# Editing a minibinder against an NAD(P)-dependent oxidoreductase

The target was an NAD(P)-dependent oxidoreductase from Alphaproteobacteria, possibly one domain of a longer protein.

Target sequence: MKTLFIFGLGYSASHFARQAMAKGWRVIGTSREENPIKGVETIFFDGQEKIENFAQRLEQVTHILHSIPPHKETGDCVFNLHGEELEKLPNLQWMGYLSTTGVYGNADGAMVDENSLRAPSSARSQARKKAEDCWLGTNLPIHIFRLAGIYGLGRSIFDQVRSGRARAIDKPNHVFSRIHIDDIAGVLWASIAKPKVGAAYNLCDDEACEPVKVLAYACDLMGRGMLPIKSFEEAAKIMSPMALTFWQDNKQVDNTKIKQELGYELIHPDYKEGLNAIWAQENKDV

Starting binder, 66 residues: MDFDLSDLLIDDDSGKVDTNFAEALLQFGKISDAEYKAIIEVAARANGKLSPSELVDELEKALSKF

Here is the predicted structure of the unmutated complex.
Amino acid sequence: MKTLFIFGLGYSASHFARQAMAKGWRVIGTSREENPIKGVETIFFDGQEKIENFAQRLEQVTHILHSIPPHKETGDCVFNLHGEELEKLPNLQWMGYLSTTGVYGNADGAMVDENSLRAPSSARSQARKKAEDCWLGTNLPIHIFRLAGIYGLGRSIFDQVRSGRARAIDKPNHVFSRIHIDDIAGVLWASIAKPKVGAAYNLCDDEACEPVKVLAYACDLMGRGMLPIKSFEEAAKIMSPMALTFWQDNKQVDNTKIKQELGYELIHPDYKEGLNAIWAQENKDV
Amino acid sequence: MDFDLSDLLIDDDSGKVDTNFAEALLQFGKISDAEYKAIIEVAARANGKLSPSELVDELEKALSKF
Repeated sequence: MKTLFIFGLGYSASHFARQAMAKGWRVIGTSREENPIKGVETIFFDGQEKIENFAQRLEQVTHILHSIPPHKETGDCVFNLHGEELEKLPNLQWMGYLSTTGVYGNADGAMVDENSLRAPSSARSQARKKAEDCWLGTNLPIHIFRLAGIYGLGRSIFDQVRSGRARAIDKPNHVFSRIHIDDIAGVLWASIAKPKVGAAYNLCDDEACEPVKVLAYACDLMGRGMLPIKSFEEAAKIMSPMALTFWQDNKQVDNTKIKQELGYELIHPDYKEGLNAIWAQENKDV
Repeated sequence: MDFDLSDLLIDDDSGKVDTNFAEALLQFGKISDAEYKAIIEVAARANGKLSPSELVDELEKALSKF
């Protein structure tokens, strides 16, 4: 019997949970809300106190996905509260940690891969690096997944345009790497099928690009004109220090390792393919 | 939703909700439009009258549904 335990039923983890249930897996997840996903057993966990009877409750767990981000000052709450108990679980075969490509920091537009120096630029990314190191230092069957910018159905630029909250900020030659939620889940399944304890993987599609290009393509699909474009210089004048951290790192993320080591073929190899799929899906559901 | 997000949304200098950071989170796909609306509603309701810990509590309540 395969049992998936998820720390933090967020956007990506919930998508993965639904796929596991469709495969006949037992799925248990943590949340602050009762029963956030139909059919997934839910345990309350707020990162403050231990889960009661943890070892007993997780005895039959075969797979763990950890998606809770670390606190910038206190670190990884799951590691701090349950790390030792996790190492004693009798049936655990695979553990995945959802990290971020932010751990690489700024590369002045250069390509980074999983062998590149981790030199994070922000407190959030520094905490991610420390959490990676904490998990890698355990006896757990840990796998690190460094996610680029996440998008998919229900979390795309289309939603922002429809709500009037999309912004066209032009910073020439400053690119972002992205990953469609279907491909996040796909790489997780590929890793489960071909585990390599201690491995780290970049999860991104084949095309890093400027955000204004993504927005322009989405507007074309929607049959509307492009939004008014603001230069980064103008936009930055009103950004908070925390908002500016999203613009600190200019890098291109390499995805060769998921292809070569896991044999993974991207479902959505670039933003155009990903947005075409979301657009088609949104119109099919109507 | 990531429950540590509520702490990150508090601007250390002002003790208020960093609505500019919330907007960036939305634009970079870290939160949904519904989550963004919930954050902005808390910020408006508080109107500078809640302590940072009270703001975190209110944000956690508002975001727990997502």

The site spanned the target's R155, Q160, R165 and R167, a hydrophobic patch of F176, M242, F246 and W247, and loops around R32 and H71. All structures and binding changes here were computed by a predictive model, not measured. Each round edited the best design so far, called the reference, and was compared with it.

Round 1. The edits were E23->Y in helix 2, and I31->L and K65->F in loops. E23 had formed a salt bridge with the target's R167, while I31 grazed R155 and K65 grazed E33. Carrying these edits, the binder was predicted to attach far less firmly. It took a different pose, with Y23 against the target's R155, S156 and Q160. Losing the salt bridge was a plausible cause, though the edits were not separated.

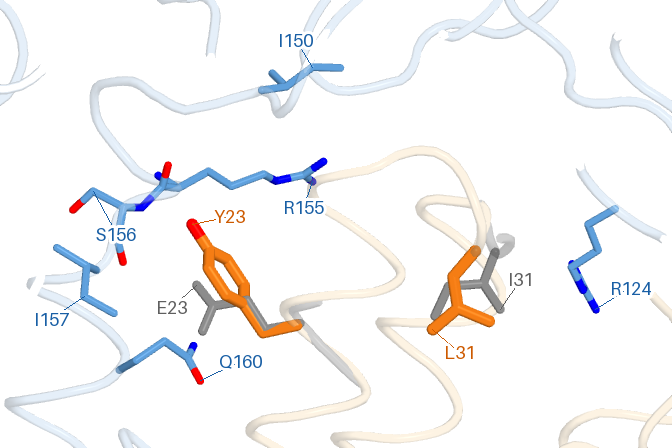
E23->Y and I31->L near the target's R124, R155 and Q160, with the old binder laid onto the new pose (old side chains gray, new ones orange, target residues blue). These views use one predicted model apiece and draw its polar contacts as dashes; the text follows the consensus of the predictions, so the two can differ.

Round 2. This round combined M1->S at the N-terminus, L8->D in helix 1 and S64->A in helix 4. L8 had rested on the target's K72 and R124, S64 brushed R32 and E33, and M1 had no steady partner. In this variant, predicted recognition of the target was intact. D8 paired with K72 and touched M242, perhaps replacing nonpolar contact with a charge pair of similar worth. The starting design remained the reference.

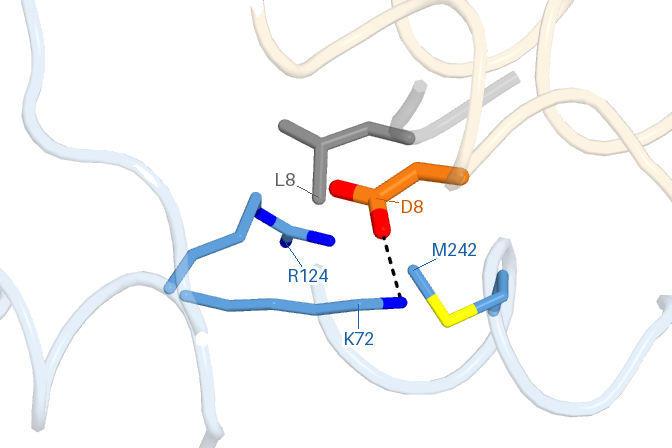
L8->D beside the target's K72, R124 and M242.

Round 3. G29->N changed the loop after helix 2, where glycine had hydrogen bonded to the target's R155 through its backbone. Upon this edit, the complex was predicted to form more readily. N29 kept that bond, leaned against R155 and added a hydrogen bond to Q160. Its small amide probably reached polar partners that glycine, with no side chain, left unused. This became the reference.

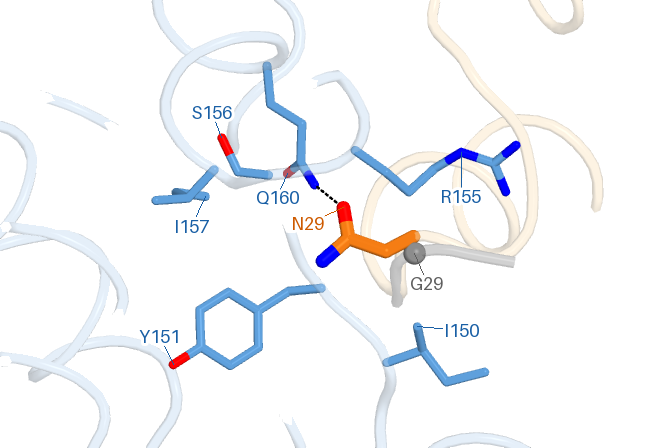
G29->N among the target's Y151, R155, S156 and Q160.

Round 4. L25->A and F28->M in helix 2 came with the reversal N29->G. L25 had touched the target's F246, F28 had nestled against F176, F246 and W247, and N29 had bonded to R155 and Q160. Predicted engagement fell far below the reference. A25 and M28 kept the same neighbors, but G29 lost its hydrogen bonds, as did the binder's K30 backbone with R155. Undoing round 3 likely explained part of the drop, and less hydrophobic bulk on the aromatic patch may have added to it.

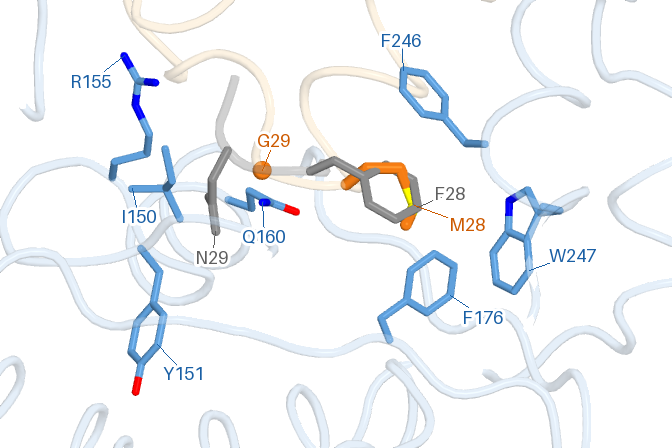
F28->M and N29->G with the target's R155, Q160, F176, F246 and W247.

Round 5. T19->E altered a helix 2 residue with no lasting target contact. The binder was expected to hold on about as firmly as before. E19 found no partner either, which probably explained the indifference, although some contacts near the binder's N-terminus shifted. The edit was not kept.

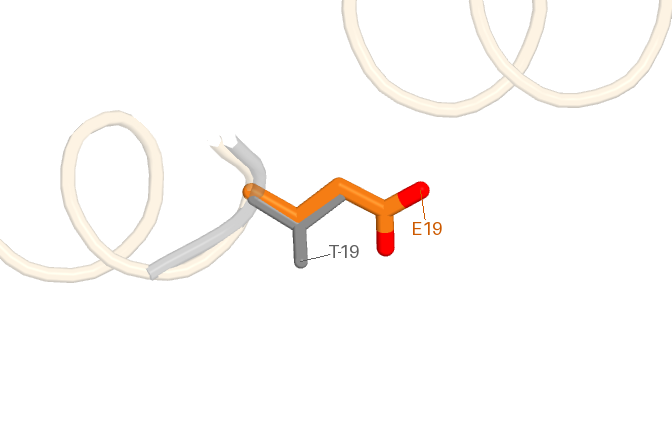
T19->E, with no target residue close enough to draw.

Round 6. K37->I replaced a helix 3 lysine that only skimmed the target's R165. Modelled recognition was essentially unchanged. I37 settled against R165 and removed a positive charge from its vicinity, but that apparently mattered little. The reference kept its lysine.

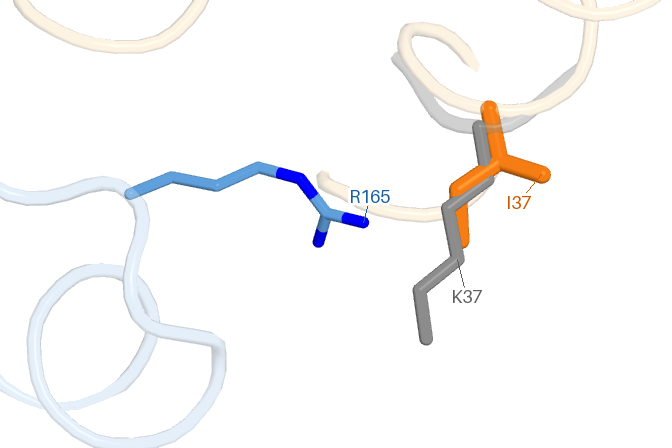
K37->I next to the target's R165.

Round 7. The edits were D2->M and I31->M in loops and Q27->E in helix 2. D2 had lain against the target's P69 and I31 had grazed R155, while Q27 touched R167 and bonded to Q160 through its backbone. The complex was predicted to form far less readily. The model could not place the binder reliably, so there were no contacts to explain the loss or single out an edit.

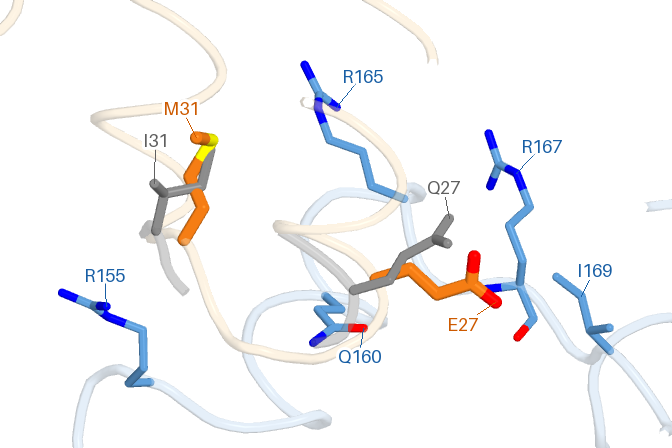
Q27->E and I31->M, laid onto the earlier design's pose, near the target's R155, Q160, R165 and R167.

Round 8. M1->L changed the binder's first residue, which in this reference lay against the target's S31 and R32. Computed engagement was comparable, and the edit was dropped. L1 made no steady contact, and the binder's E60 lost its salt bridge with R32, suggesting that these peripheral contacts contributed little.

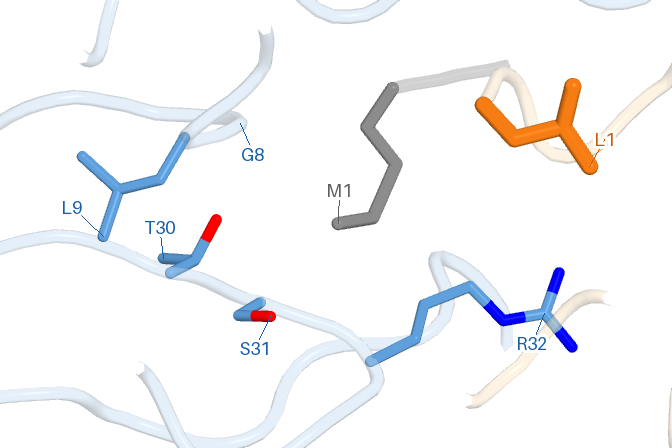
M1->L near the target's T30, S31 and R32.

Round 9. This round tried L26->W in helix 2, N29->Q in the following loop and F66->Y at the C-terminus. L26 had rested on the target's R165 with a backbone bond to Q160, N29 had bonded to R155 and Q160, and F66 had no steady contact. With these edits, the binder was predicted to attach less firmly. W26 spread across Q160, S163 and R165, the binder's D33 lost its bonds to the latter two, and Q29 made neither of the hydrogen bonds seen with N29. Crowding by tryptophan or the extra length of glutamine could each have been responsible.

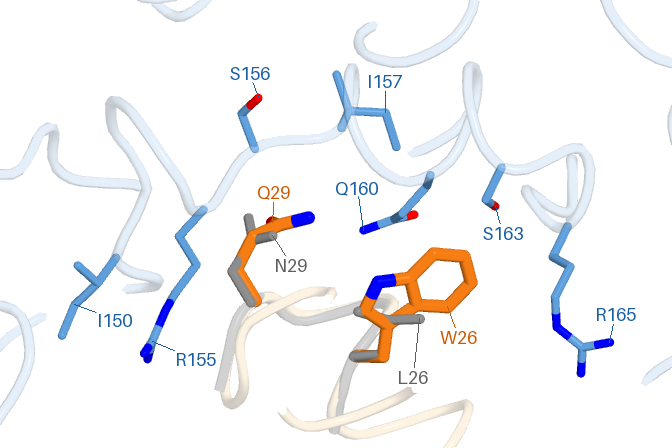
N29->Q and L26->W with the target's R155, Q160, S163 and R165.

Round 10. L8->Y revisited helix 1, where leucine now touched the target's K72 and M242. Predicted recognition held steady. Y8 reached R124 as well, while the binder's F3 let go of D46 and C77. Together with round 2, this suggested that position 8 accepted very different side chains. The reference stood.

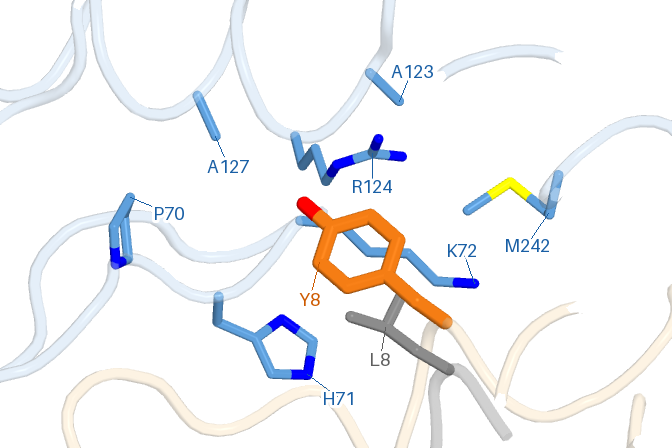
L8->Y among the target's H71, K72, R124 and M242.

Round 11. L26->H changed only the helix 2 leucine that lay on the target's R165 and bonded to Q160 through its backbone. The modelled complex formed much less readily. No trustworthy pose emerged, leaving the reason uncertain. Leucine may have suited the nonpolar stem of the arginine better than a polar ring did.

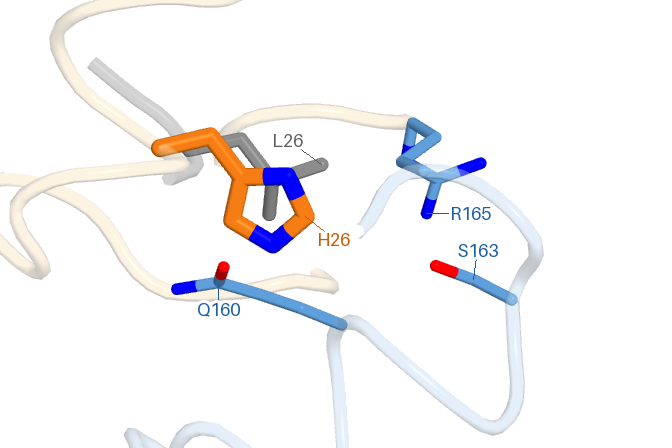
L26->H beside the target's Q160, S163 and R165.

Round 12. N20->W replaced a helix 2 residue that touched the target's M239 and S240 and hydrogen bonded to the S240 backbone. Predicted engagement stayed level with the reference, which was retained. W20 bonded to the I238 backbone instead and covered I238, M239 and S240. This spot seemed to have room for a large ring without rewarding it.

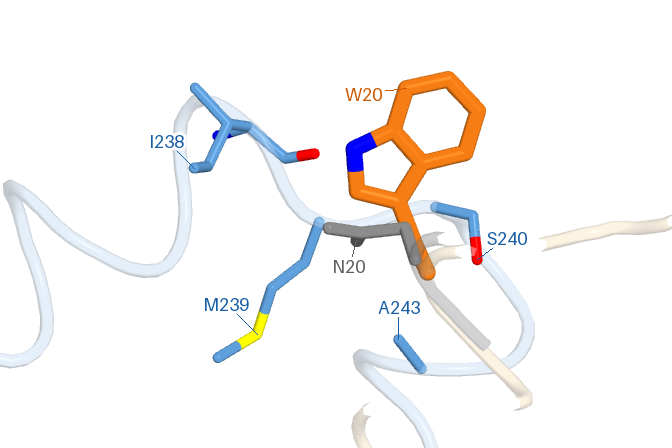
N20->W along the target's I238, M239 and S240.

Round 13. E23->N swapped the helix 2 glutamate paired with the target's R167 for a shorter, neutral amide. The binder was predicted to grip far less firmly. Its pose changed, leaving N23 against Q160. This lone edit echoed round 1, and both suggested that the salt bridge helped set the binder's orientation.

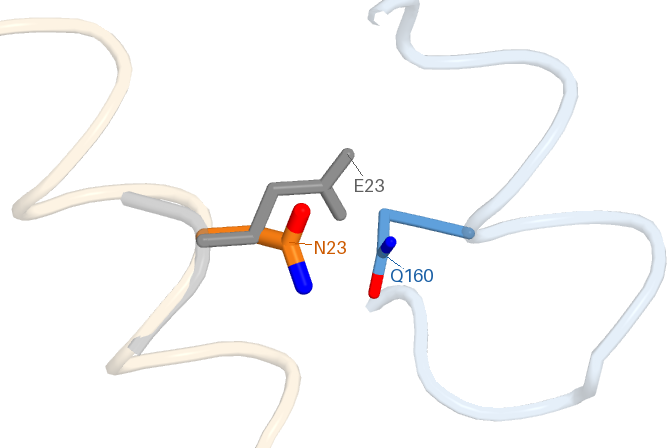
E23->N near the target's Q160, with the old binder laid onto the new pose.

Round 14. The edits were D7->E in helix 1, K30->E in the loop after helix 2 and K37->R in helix 3. D7 had brushed the target's H71 and K37 had skimmed R165, while K30 rested on F246 and bonded to R155 through its backbone. In this variant, predicted recognition was better, and it became the reference. E7 hydrogen bonded to H71, and E30 kept the lysine's contacts while adding a salt bridge to R124. R37 sat near the like-charged R165. The charge reversal at position 30 was an appealing explanation, but no variant isolated it.

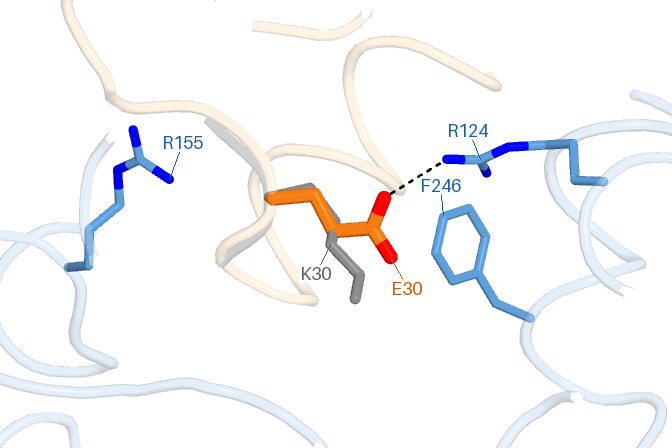
K30->E with the target's R124, R155 and F246.

The best design overall came from round 14 and carried D7->E, G29->N, K30->E and K37->R. It had a confidently modelled interface and was predicted to bind better than the start.

Final sequence: MDFDLSELLIDDDSGKVDTNFAEALLQFNEISDAEYRAIIEVAARANGKLSPSELVDELEKALSKF

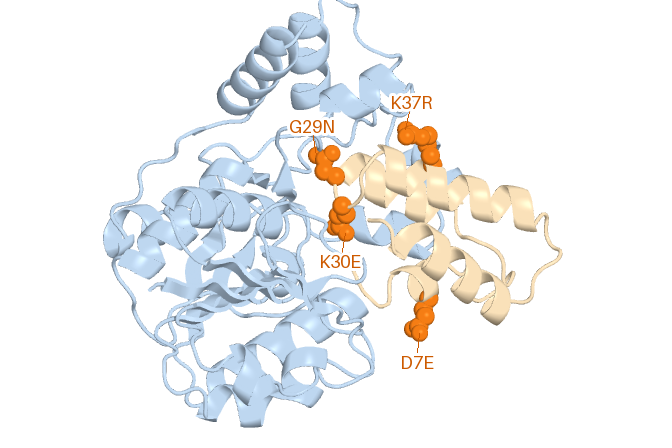
The final complex, with the target pale blue, the binder pale orange and side chains that differ from the start as orange spheres.

For this target, the predictions favored a binder that covered the aromatic patch with helix 2 and met the surrounding arginines with acidic or polar groups. The clearest preferences, each backed by a single edit, were the binder's E23 for the target's R167, L26 against R165, and N29 for R155 and Q160. The binder's F21, L25 and F28 supplied hydrophobic cover around F246, and E30 facing R124 and E7 facing H71 were favored as part of a group. Binder positions 1, 8, 19, 20 and 37 tolerated the substitutions tried. The predictions argued against removing the charge at 23 or placing histidine at 26, and, less certainly, against tryptophan at 26, glutamine at 29 or smaller side chains at 25 and 28.